# Nanobody designs against a BrnT family toxin

The target was a BrnT family toxin from Hyphomicrobiales. Its site comprised a largely hydrophobic face of β-strands, bordered by a short helical segment and a tight loop. All structures and binding outcomes described here were computed, and none was measured experimentally.

Target sequence: MGQNATCSWHDEKREIVFRSRGIDFADLEAFFCDSQAIVRLDDRRDYGEQRFNMLAREFGVVLNITFTPRAGRYHLISARIANRKEREIYAEAKR

Starting nanobody, 118 residues: QVQLQESGGGLVQAGGSLRLSCAGSGRISSFLYVAWFRQAPGKEREFVSSIFIGNNATVYRDSVKGRFTIARDNAANAVYLQMNSLKPEDTAVYYCAAEEQGSDTYYWGQGTQVTVSS

Structure prediction before any mutation:
């Protein structure tokens, strides 16, 4: 189990996502400060806890981050670059 | 020990509105999130809505989206849930919950009854 001030993760998942997508969970704290972020409930199937998908931008990129709040941190489940539809949704929700 | 307190519940006719408030002895800014759950008789507690304190992002279960609004009231140090276009299926005890940022501390309120008559 890895963590920083804002996020936590399983170290094995961190390695997999980094090697396959170039996204390091340890760098994702800033995405949770994006005031334009869009968060939706991921309520398909019984997860046993509430899971969320967030579209957020930082470092010039929009990510889709899957997380669940746990033990005072955002526990990171997965992260990927937002696809074209998701980038359009993010841009159109501007405030 | 910090406790959350809900208020604003009551009896209302279908199509009506209520505003629930969630306040506690601690500062809202110390929380990771504030969330609303509800439980109808004989059913499991279900997620309704949340607000994430760090970015103010809001989330709604699909059945309440467009009808319910969650927001912070910084002046009152509270989070409220504005419930519009209420339906009998919204009848439940509503609970607020919050998780302290950076610790294992989690708070639930005692609940407030919302009853929507047809």
């Amino acid at each position: 189990m890895g963590q920083n001030a804002t996020c936590s993760w399983h170290d094995e998942k961190r390695e997999i996502v980094f090697r396959s997508r170039g996204i390091d969970f340890a760098d994702l704290e800033a995405f949770f400060c994006d005031s334009q972020a869009i968060v939706r409930l991921d309520d398909r199937r019984d997860y046993g806890e509430q899971r969320f998908n967030m579209l957020a931008r930082e470092f010039g990129v929009v990510l889709n981050i899957t997380f669940t709040p746990r033990a005072g941190r955002y526990h990171l489940i997965s992260a990927r670059i937002a696809n074209r539809k998701e980038r359009e949704i993010y841009a159109e929700a501007k405030r | 020990q910090v406790q959350l307190q809900e208020s604003g519940g009551g009896l209302v006719q279908a199509g009506g509105s209520l505003r629930l408030s969630c306040a506690g002895s601690g500062r809202i800014s110390s929380f990771l999130y504030v969330a609303w759950f509800r439980q109808a008789p004989g059913k499991e507690r279900e997620f309704v809505s949340s607000i994430f304190i760090g970015n103010n992002a809001t989330v709604y279960r699909d059945s309440v989206k467009g009808r319910f609004t969650i927001a912070r009231d910084n002046a009152a140090n509270a989070v409220y849930l504005q419930m519009n276009s209420l339906k009998p299926e919204d009848t439940a005890v509503y609970y607020c919950a919050a998780e302290e940022q950076g610790s294992d501390t989690y708070y639930w309120g005692q609940g407030t009854q919302v009853t929507v008559s047809s």

Residues were numbered sequentially along each chain, without an antibody numbering scheme. In the starting model, the binder's CDR2 and framework Phe47 covered the strand face, including target Val39, Leu41, Phe52 and Phe67. CDR1 lay against target Pro69 and Tyr74, and CDR3 hydrogen-bonded to the loop at target Ala71 and Gly72. All substitutions were in the binder, and each design was made from and compared with the best so far, termed the parent.

1. The Asn55→Lys, Glu100→Asp variant was predicted to bind far worse than the parent. Asn55 in CDR2 had rested against target Phe32 and Cys33, while Glu100 in CDR3 had only grazed target Gly72. The variant could not be placed reliably on the target. A charged lysine may have suited the nonpolar patch poorly, but the two effects could not be separated.

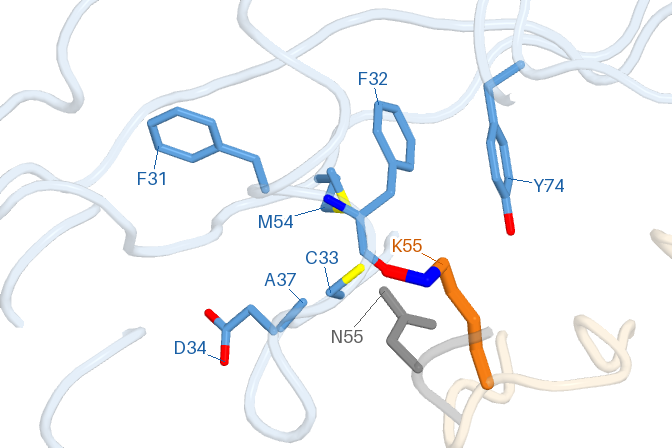
Asn55→Lys near target Phe32, Cys33 and Tyr74, with the old side chain gray, the new one orange and target residues blue. In every panel, a dashed line is a polar contact in that particular model; some don't hold up in repeat predictions, and the text doesn't count them.

2. Given Val59→Lys and Glu100→Ser, expected binding was greatly diminished. Val59 in CDR2 had sat among target Val39, Arg40, Leu41 and Phe52, and no dependable complex was obtained after the change. Placing a positive charge among hydrophobic residues and beside an arginine was the likelier cause, since Glu100 had made little contact.

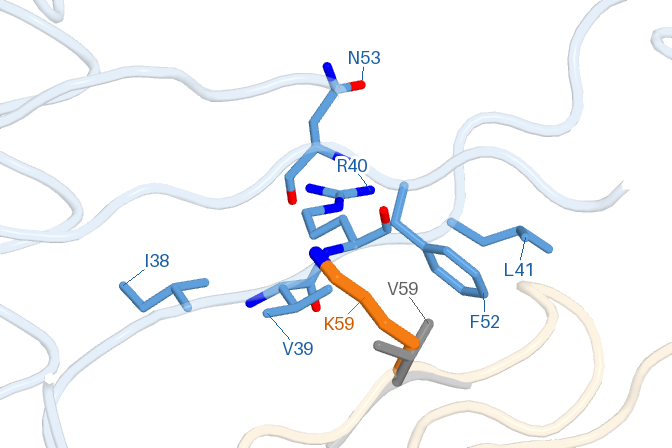
Val59→Lys beside target Val39, Arg40, Leu41 and Phe52.

3. Carrying Tyr33→Phe, Gly54→Thr and Ala57→Ser, the binder was predicted to attach much less firmly. Tyr33 in CDR1 had lain against target Pro69. In CDR2, Ala57 had contacted target Val39 and Gly54 had skirted target Phe32. The substitutions removed a hydroxyl at the first position and added hydroxyls at the other two, both near nonpolar surface. The resulting binding mode was too uncertain to implicate any one of them.

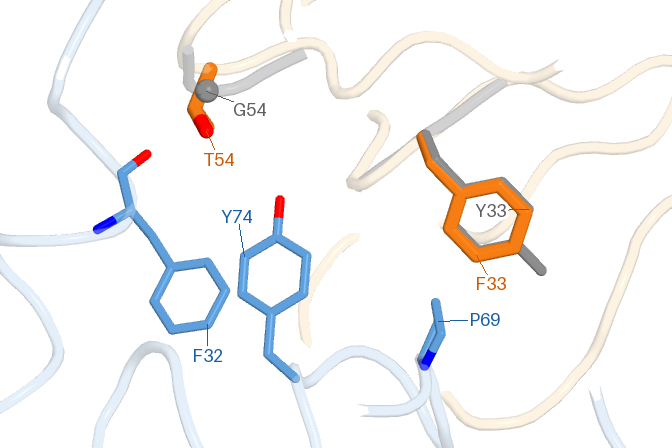
Tyr33→Phe and Gly54→Thr with target Phe32, Pro69 and Tyr74.

4. When Glu99→Tyr was introduced into the parent, predicted binding was severely weakened. Glu99 in CDR3 had hydrogen-bonded to the backbone of target Ala71 and Gly72, whereas the variant had no well-defined position on the target. A bulky, rigid ring probably could not present a polar group where the flexible glutamate had met the loop.

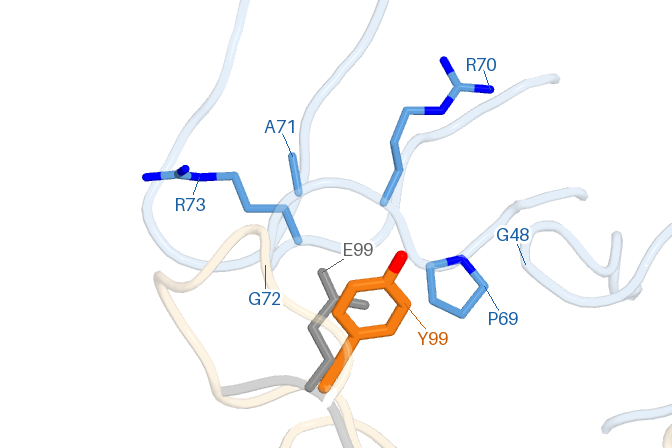
Glu99→Tyr near target Arg70, Ala71 and Gly72.

5. Modeling suggested that, upon Leu32→Met, Thr58→Ser and Val59→Leu, the binder lost much of its affinity. Leu32 in CDR1 had contacted target Gly72, Arg73 and Tyr74, and Thr58 had brushed target Val39. Although all three substitutions were conservative, no reliable complex emerged. Leucine may have been too long for the space Val59 occupied on the strand face, but it was not tested alone.

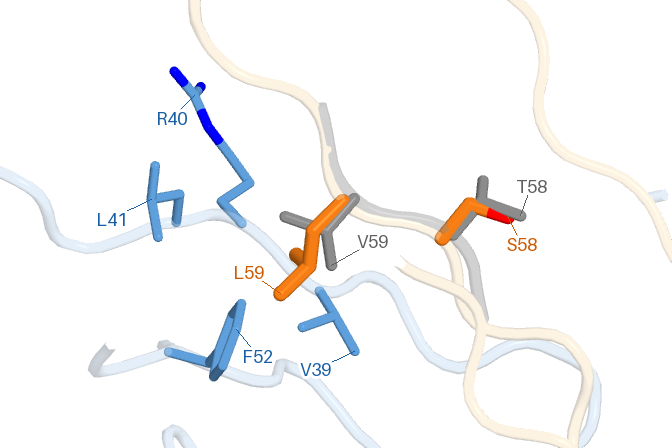
Val59→Leu and Thr58→Ser against target Val39, Arg40, Leu41 and Phe52.

6. The Leu32→Glu variant was predicted to bind far worse. Leu32 had combined nonpolar contact with a backbone hydrogen bond to target Tyr74, and the variant could not be docked with confidence. Glutamate retained the backbone atoms needed for that bond, so the loss probably came from replacing a hydrophobic side chain with a charge that was costly to bury. The neighboring target Arg73 evidently did not compensate.

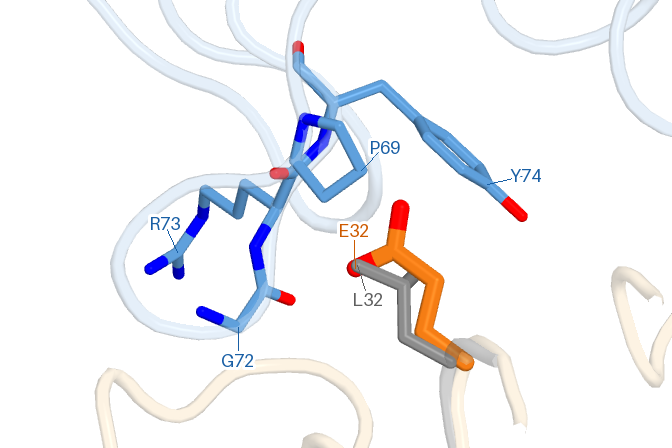
Leu32→Glu beside target Pro69, Gly72, Arg73 and Tyr74.

7. Given Asp104→Ala, expected binding was improved. This CDR3 position made only marginal contact with target Ala71 both before and after, so the contacts did not explain the gain. Removing a charge beside a small nonpolar residue may have helped, as may an effect on the shape of CDR3. This design became the parent.

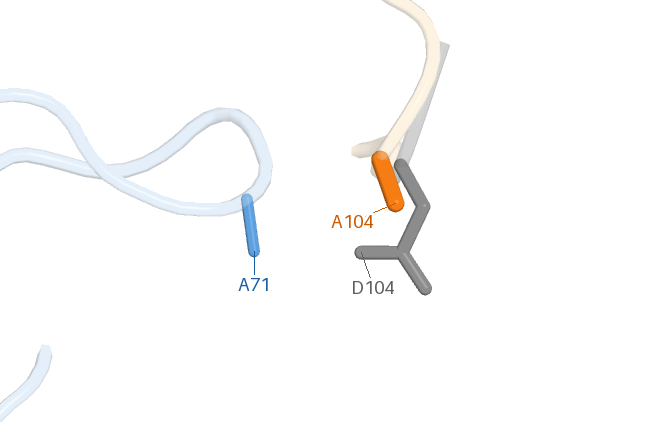
Asp104→Ala next to target Ala71.

8. Carrying Asn55→Met and Tyr106→Glu, the binder was predicted to attach more firmly. In the parent, Asn55 had only skimmed the region around target Phe32. Met55 settled against target Phe32, Val39, Met54 and Tyr74, and binder Phe52 gained contact with target Val39. CDR3 position 106 had no persistent target contact in either form. A flexible, nonpolar methionine filling a hydrophobic patch was therefore the more plausible source of the gain, though its effect was not isolated. Both substitutions were carried forward.

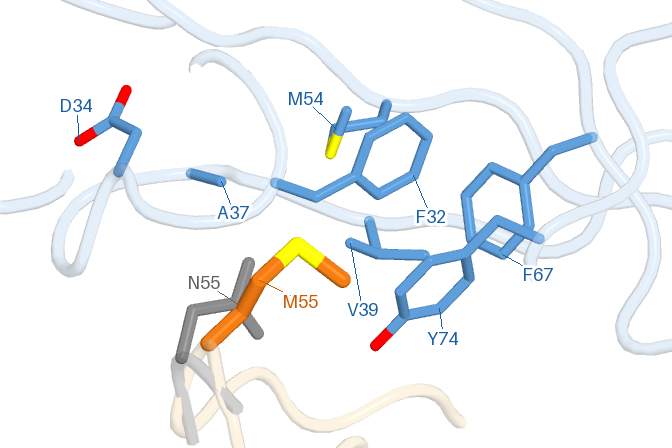
Asn55→Met among target Phe32, Val39, Met54 and Tyr74.

9. When Leu32→Met, Ser50→Asn and Phe52→Tyr were introduced, predicted binding was essentially unchanged. Met32 kept the leucine's contacts and added target Gly72, while Asn50 in CDR2 engaged target Phe52 more fully than serine had. Binder Tyr52 stayed against target Val39, Phe52, Phe67 and Tyr74 but lost target Pro69. Small gains and losses may have cancelled. Methionine was thus tolerated at position 32, which made it a less likely explanation for design 5. The parent was retained.

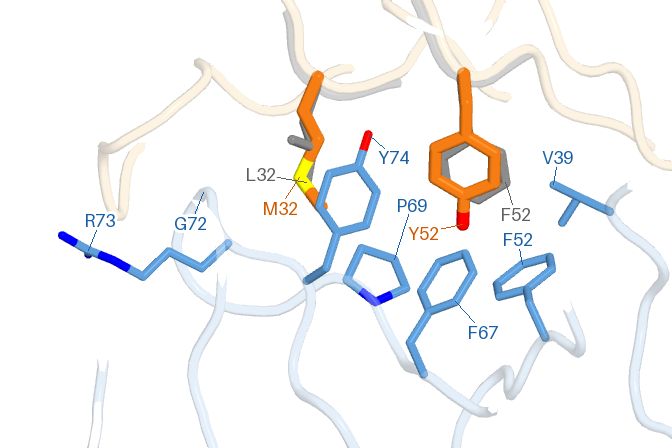
Phe52→Tyr and Leu32→Met with target Phe52, Phe67, Pro69 and Tyr74.

10. Modeling suggested that, upon Glu99→Gln, the binder retained about the same affinity. Gln99 preserved the hydrogen bonds to the backbone of target Ala71 and Gly72, although it lay less closely against them. The loop appeared to need a polar group of the right reach, with the negative charge being dispensable. The parent was kept.

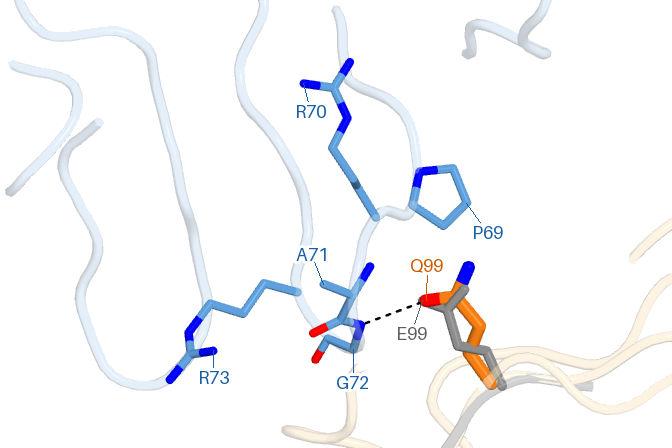
Glu99→Gln at target Ala71 and Gly72.

11. The Met55→Asn, Gln101→Asp, Ala104→Asn variant was predicted to bind far worse. It gave up the methionine that had filled the hydrophobic patch and altered CDR3 residues that had lightly touched target Gly72 and Ala71. Its placement on the target was unreliable. Because Asn55 had been compatible with earlier parents, the new charge and polarity in CDR3 may well have contributed.

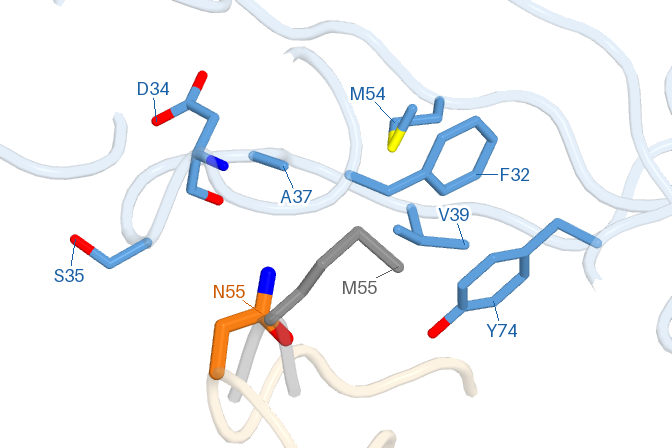
Met55→Asn near target Phe32, Val39, Met54 and Tyr74.

12. Given Val59→Ala, Glu99→Arg and Ser103→Thr, expected binding was sharply diminished. Ala59 still reached target Val39 and Phe52 but no longer Arg40 or Leu41. Arg99 lost the hydrogen bonds to the loop and merely grazed target Pro69 and Arg70. Thr103 kept the main-chain hydrogen bond to target Gly72. The loss thus probably arose from an undersized residue at 59, an overlong cationic one at 99, or both.

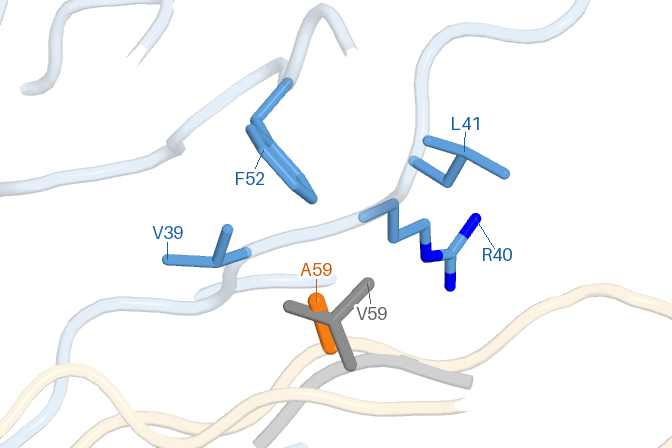
Val59→Ala over target Val39, Arg40, Leu41 and Phe52.

13. Carrying Phe52→Lys, Val59→Ile and Glu100→Asp, the binder was predicted to attach much less firmly. Binder Phe52 had occupied the center of the hydrophobic face, against target Val39, Phe52, Phe67, Pro69 and Tyr74. No credible complex was obtained. Exchanging that ring for a charge was the most evident liability, although the larger isoleucine or the aspartate could also have contributed.

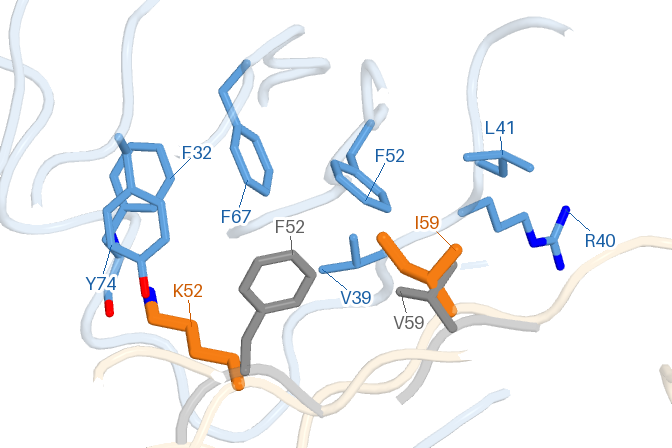
Val59→Ile and Phe52→Lys with target Val39, Leu41, Phe52 and Phe67.

14. When Leu32→Trp and Phe52→Trp were introduced, predicted binding was greatly weakened, and the binder's position became uncertain. Both original side chains had contacted target Pro69 and Tyr74. Two large indole rings converging on the same surface may have crowded it, despite their hydrophobic character.

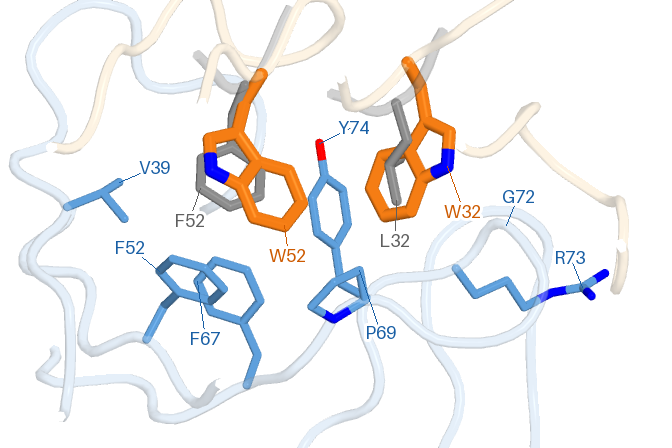
Phe52→Trp and Leu32→Trp around target Phe67, Pro69 and Tyr74.

15. Modeling suggested that, upon Leu32→Phe, Ala57→Leu and Ala104→Val, the binder lost much of its affinity. The original residues had lain against target Tyr74, against target Val39 and near target Ala71, respectively. Each replacement was nonpolar but larger, which pointed to limited room at one or more positions. No trustworthy complex was available to show which.

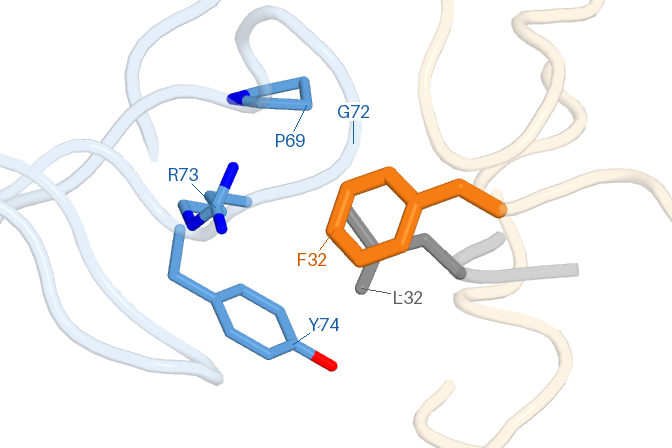
Leu32→Phe beside target Pro69, Arg73 and Tyr74.

16. The Ala57→Tyr, Ser103→Asp variant was predicted to bind far worse. Ala57 had fitted against target Val39, and Ser103 had formed a main-chain hydrogen bond with target Gly72. The variant had no convincing binding mode. Tyrosine may have overfilled a close contact, or aspartate may have disturbed the pairing of CDR3 with the loop.

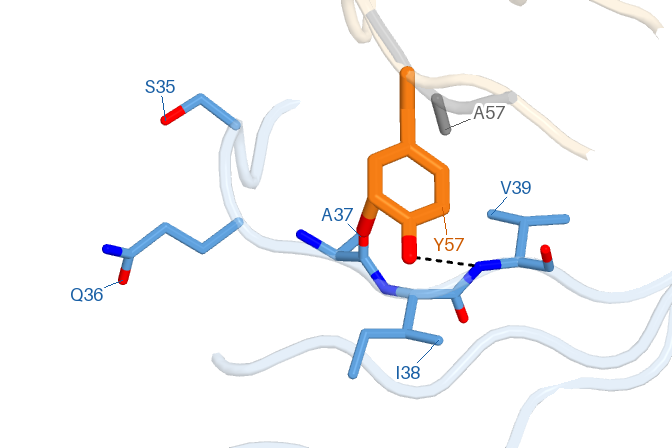
Ala57→Tyr near target Ala37, Ile38 and Val39.

17. Given Gly54→Ile, expected binding was about the same. Gly54 had made no consistent target contact in the parent, and Ile54 only just reached target Phe32 and Cys33. The position accommodated a branched hydrophobic side chain, but apparently buried too little of it to benefit. The parent was retained.

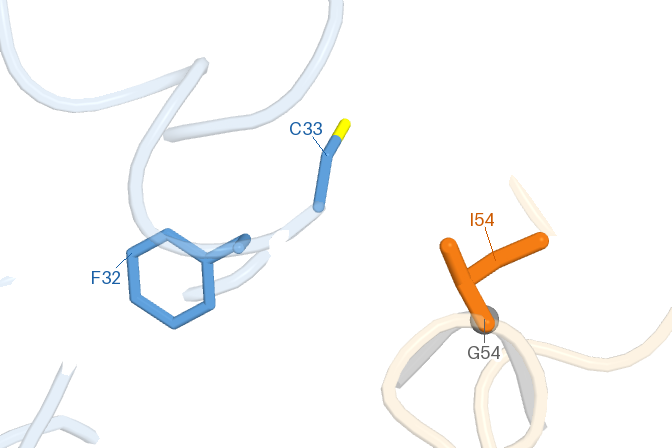
Gly54→Ile facing target Phe32 and Cys33.

18. Carrying Gly54→Ile, Met55→Asn and Glu99→Gln, the binder was predicted to attach more firmly. Ile54 now lay against target Phe32, Cys33 and Tyr74. Asn55 exchanged the methionine's nonpolar contacts for a hydrogen bond to the backbone of target Phe32. Gln99 bonded to the backbone of target Gly72, and binder Leu32 regained its backbone bond to target Tyr74. Since Ile54 and Gln99 had each been neutral alone, the gain probably depended on the combination, with the smaller Asn55 perhaps letting Ile54 settle onto the patch. All three substitutions were kept.

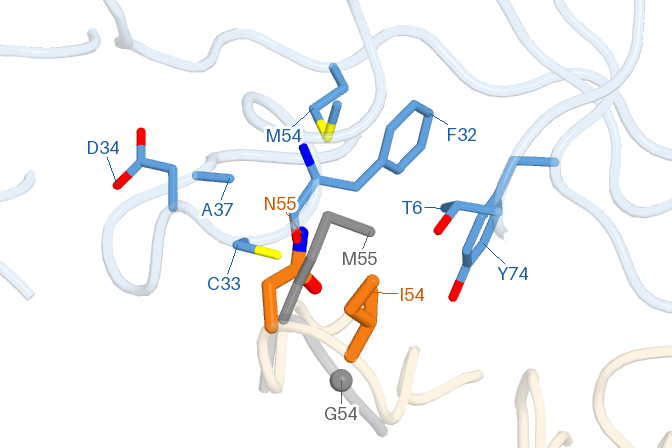
Met55→Asn and Gly54→Ile with target Phe32, Cys33 and Tyr74.

Design 18 was the best overall and differed from the start by Gly54→Ile, Glu99→Gln, Asp104→Ala and Tyr106→Glu. It was predicted to bind far better than the starting nanobody, although its interface was modeled with only moderate confidence. Ala104 now rested against target Ala71, while framework Lys65 lay near the like-charged target Arg40.

Final sequence: QVQLQESGGGLVQAGGSLRLSCAGSGRISSFLYVAWFRQAPGKEREFVSSIFIINNATVYRDSVKGRFTIARDNAANAVYLQMNSLKPEDTAVYYCAAQEQGSATEYWGQGTQVTVSS

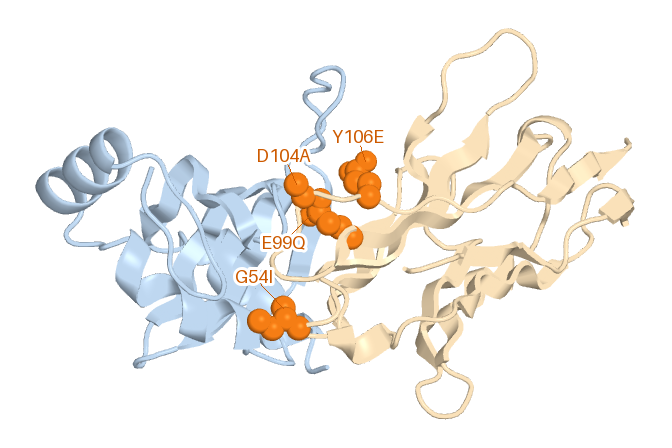
The final complex, with the target pale blue, the binder pale orange and side chains that differ from the start as orange spheres.

The predictions favored a closely fitted hydrophobic center. On the binder, this meant Phe47 and a phenylalanine-sized ring at 52 over the strand face, with small nonpolar Ala57 and Val59 against target Val39. Tyr33 and a medium-sized nonpolar residue at 32 covered the surface around target Pro69 and Tyr74. The patch at target Phe32 favored one hydrophobic side chain from CDR2, either Met55 or Ile54 supported by a hydrogen-bonding Asn55. The loop at target Gly72 favored glutamate or glutamine at 99, main-chain hydrogen bonds from binder Gly102 and Ser103, and alanine over aspartate at 104.

The clearest substitutions to avoid were glutamate at 32 and tyrosine at 99, each of which greatly weakened predicted binding on its own. Lysine on the hydrophobic surface, arginine at 99, larger residues at 32 or 57, tryptophan at 52 and every replacement tried for Val59 were also disfavored, though only in combination with other substitutions.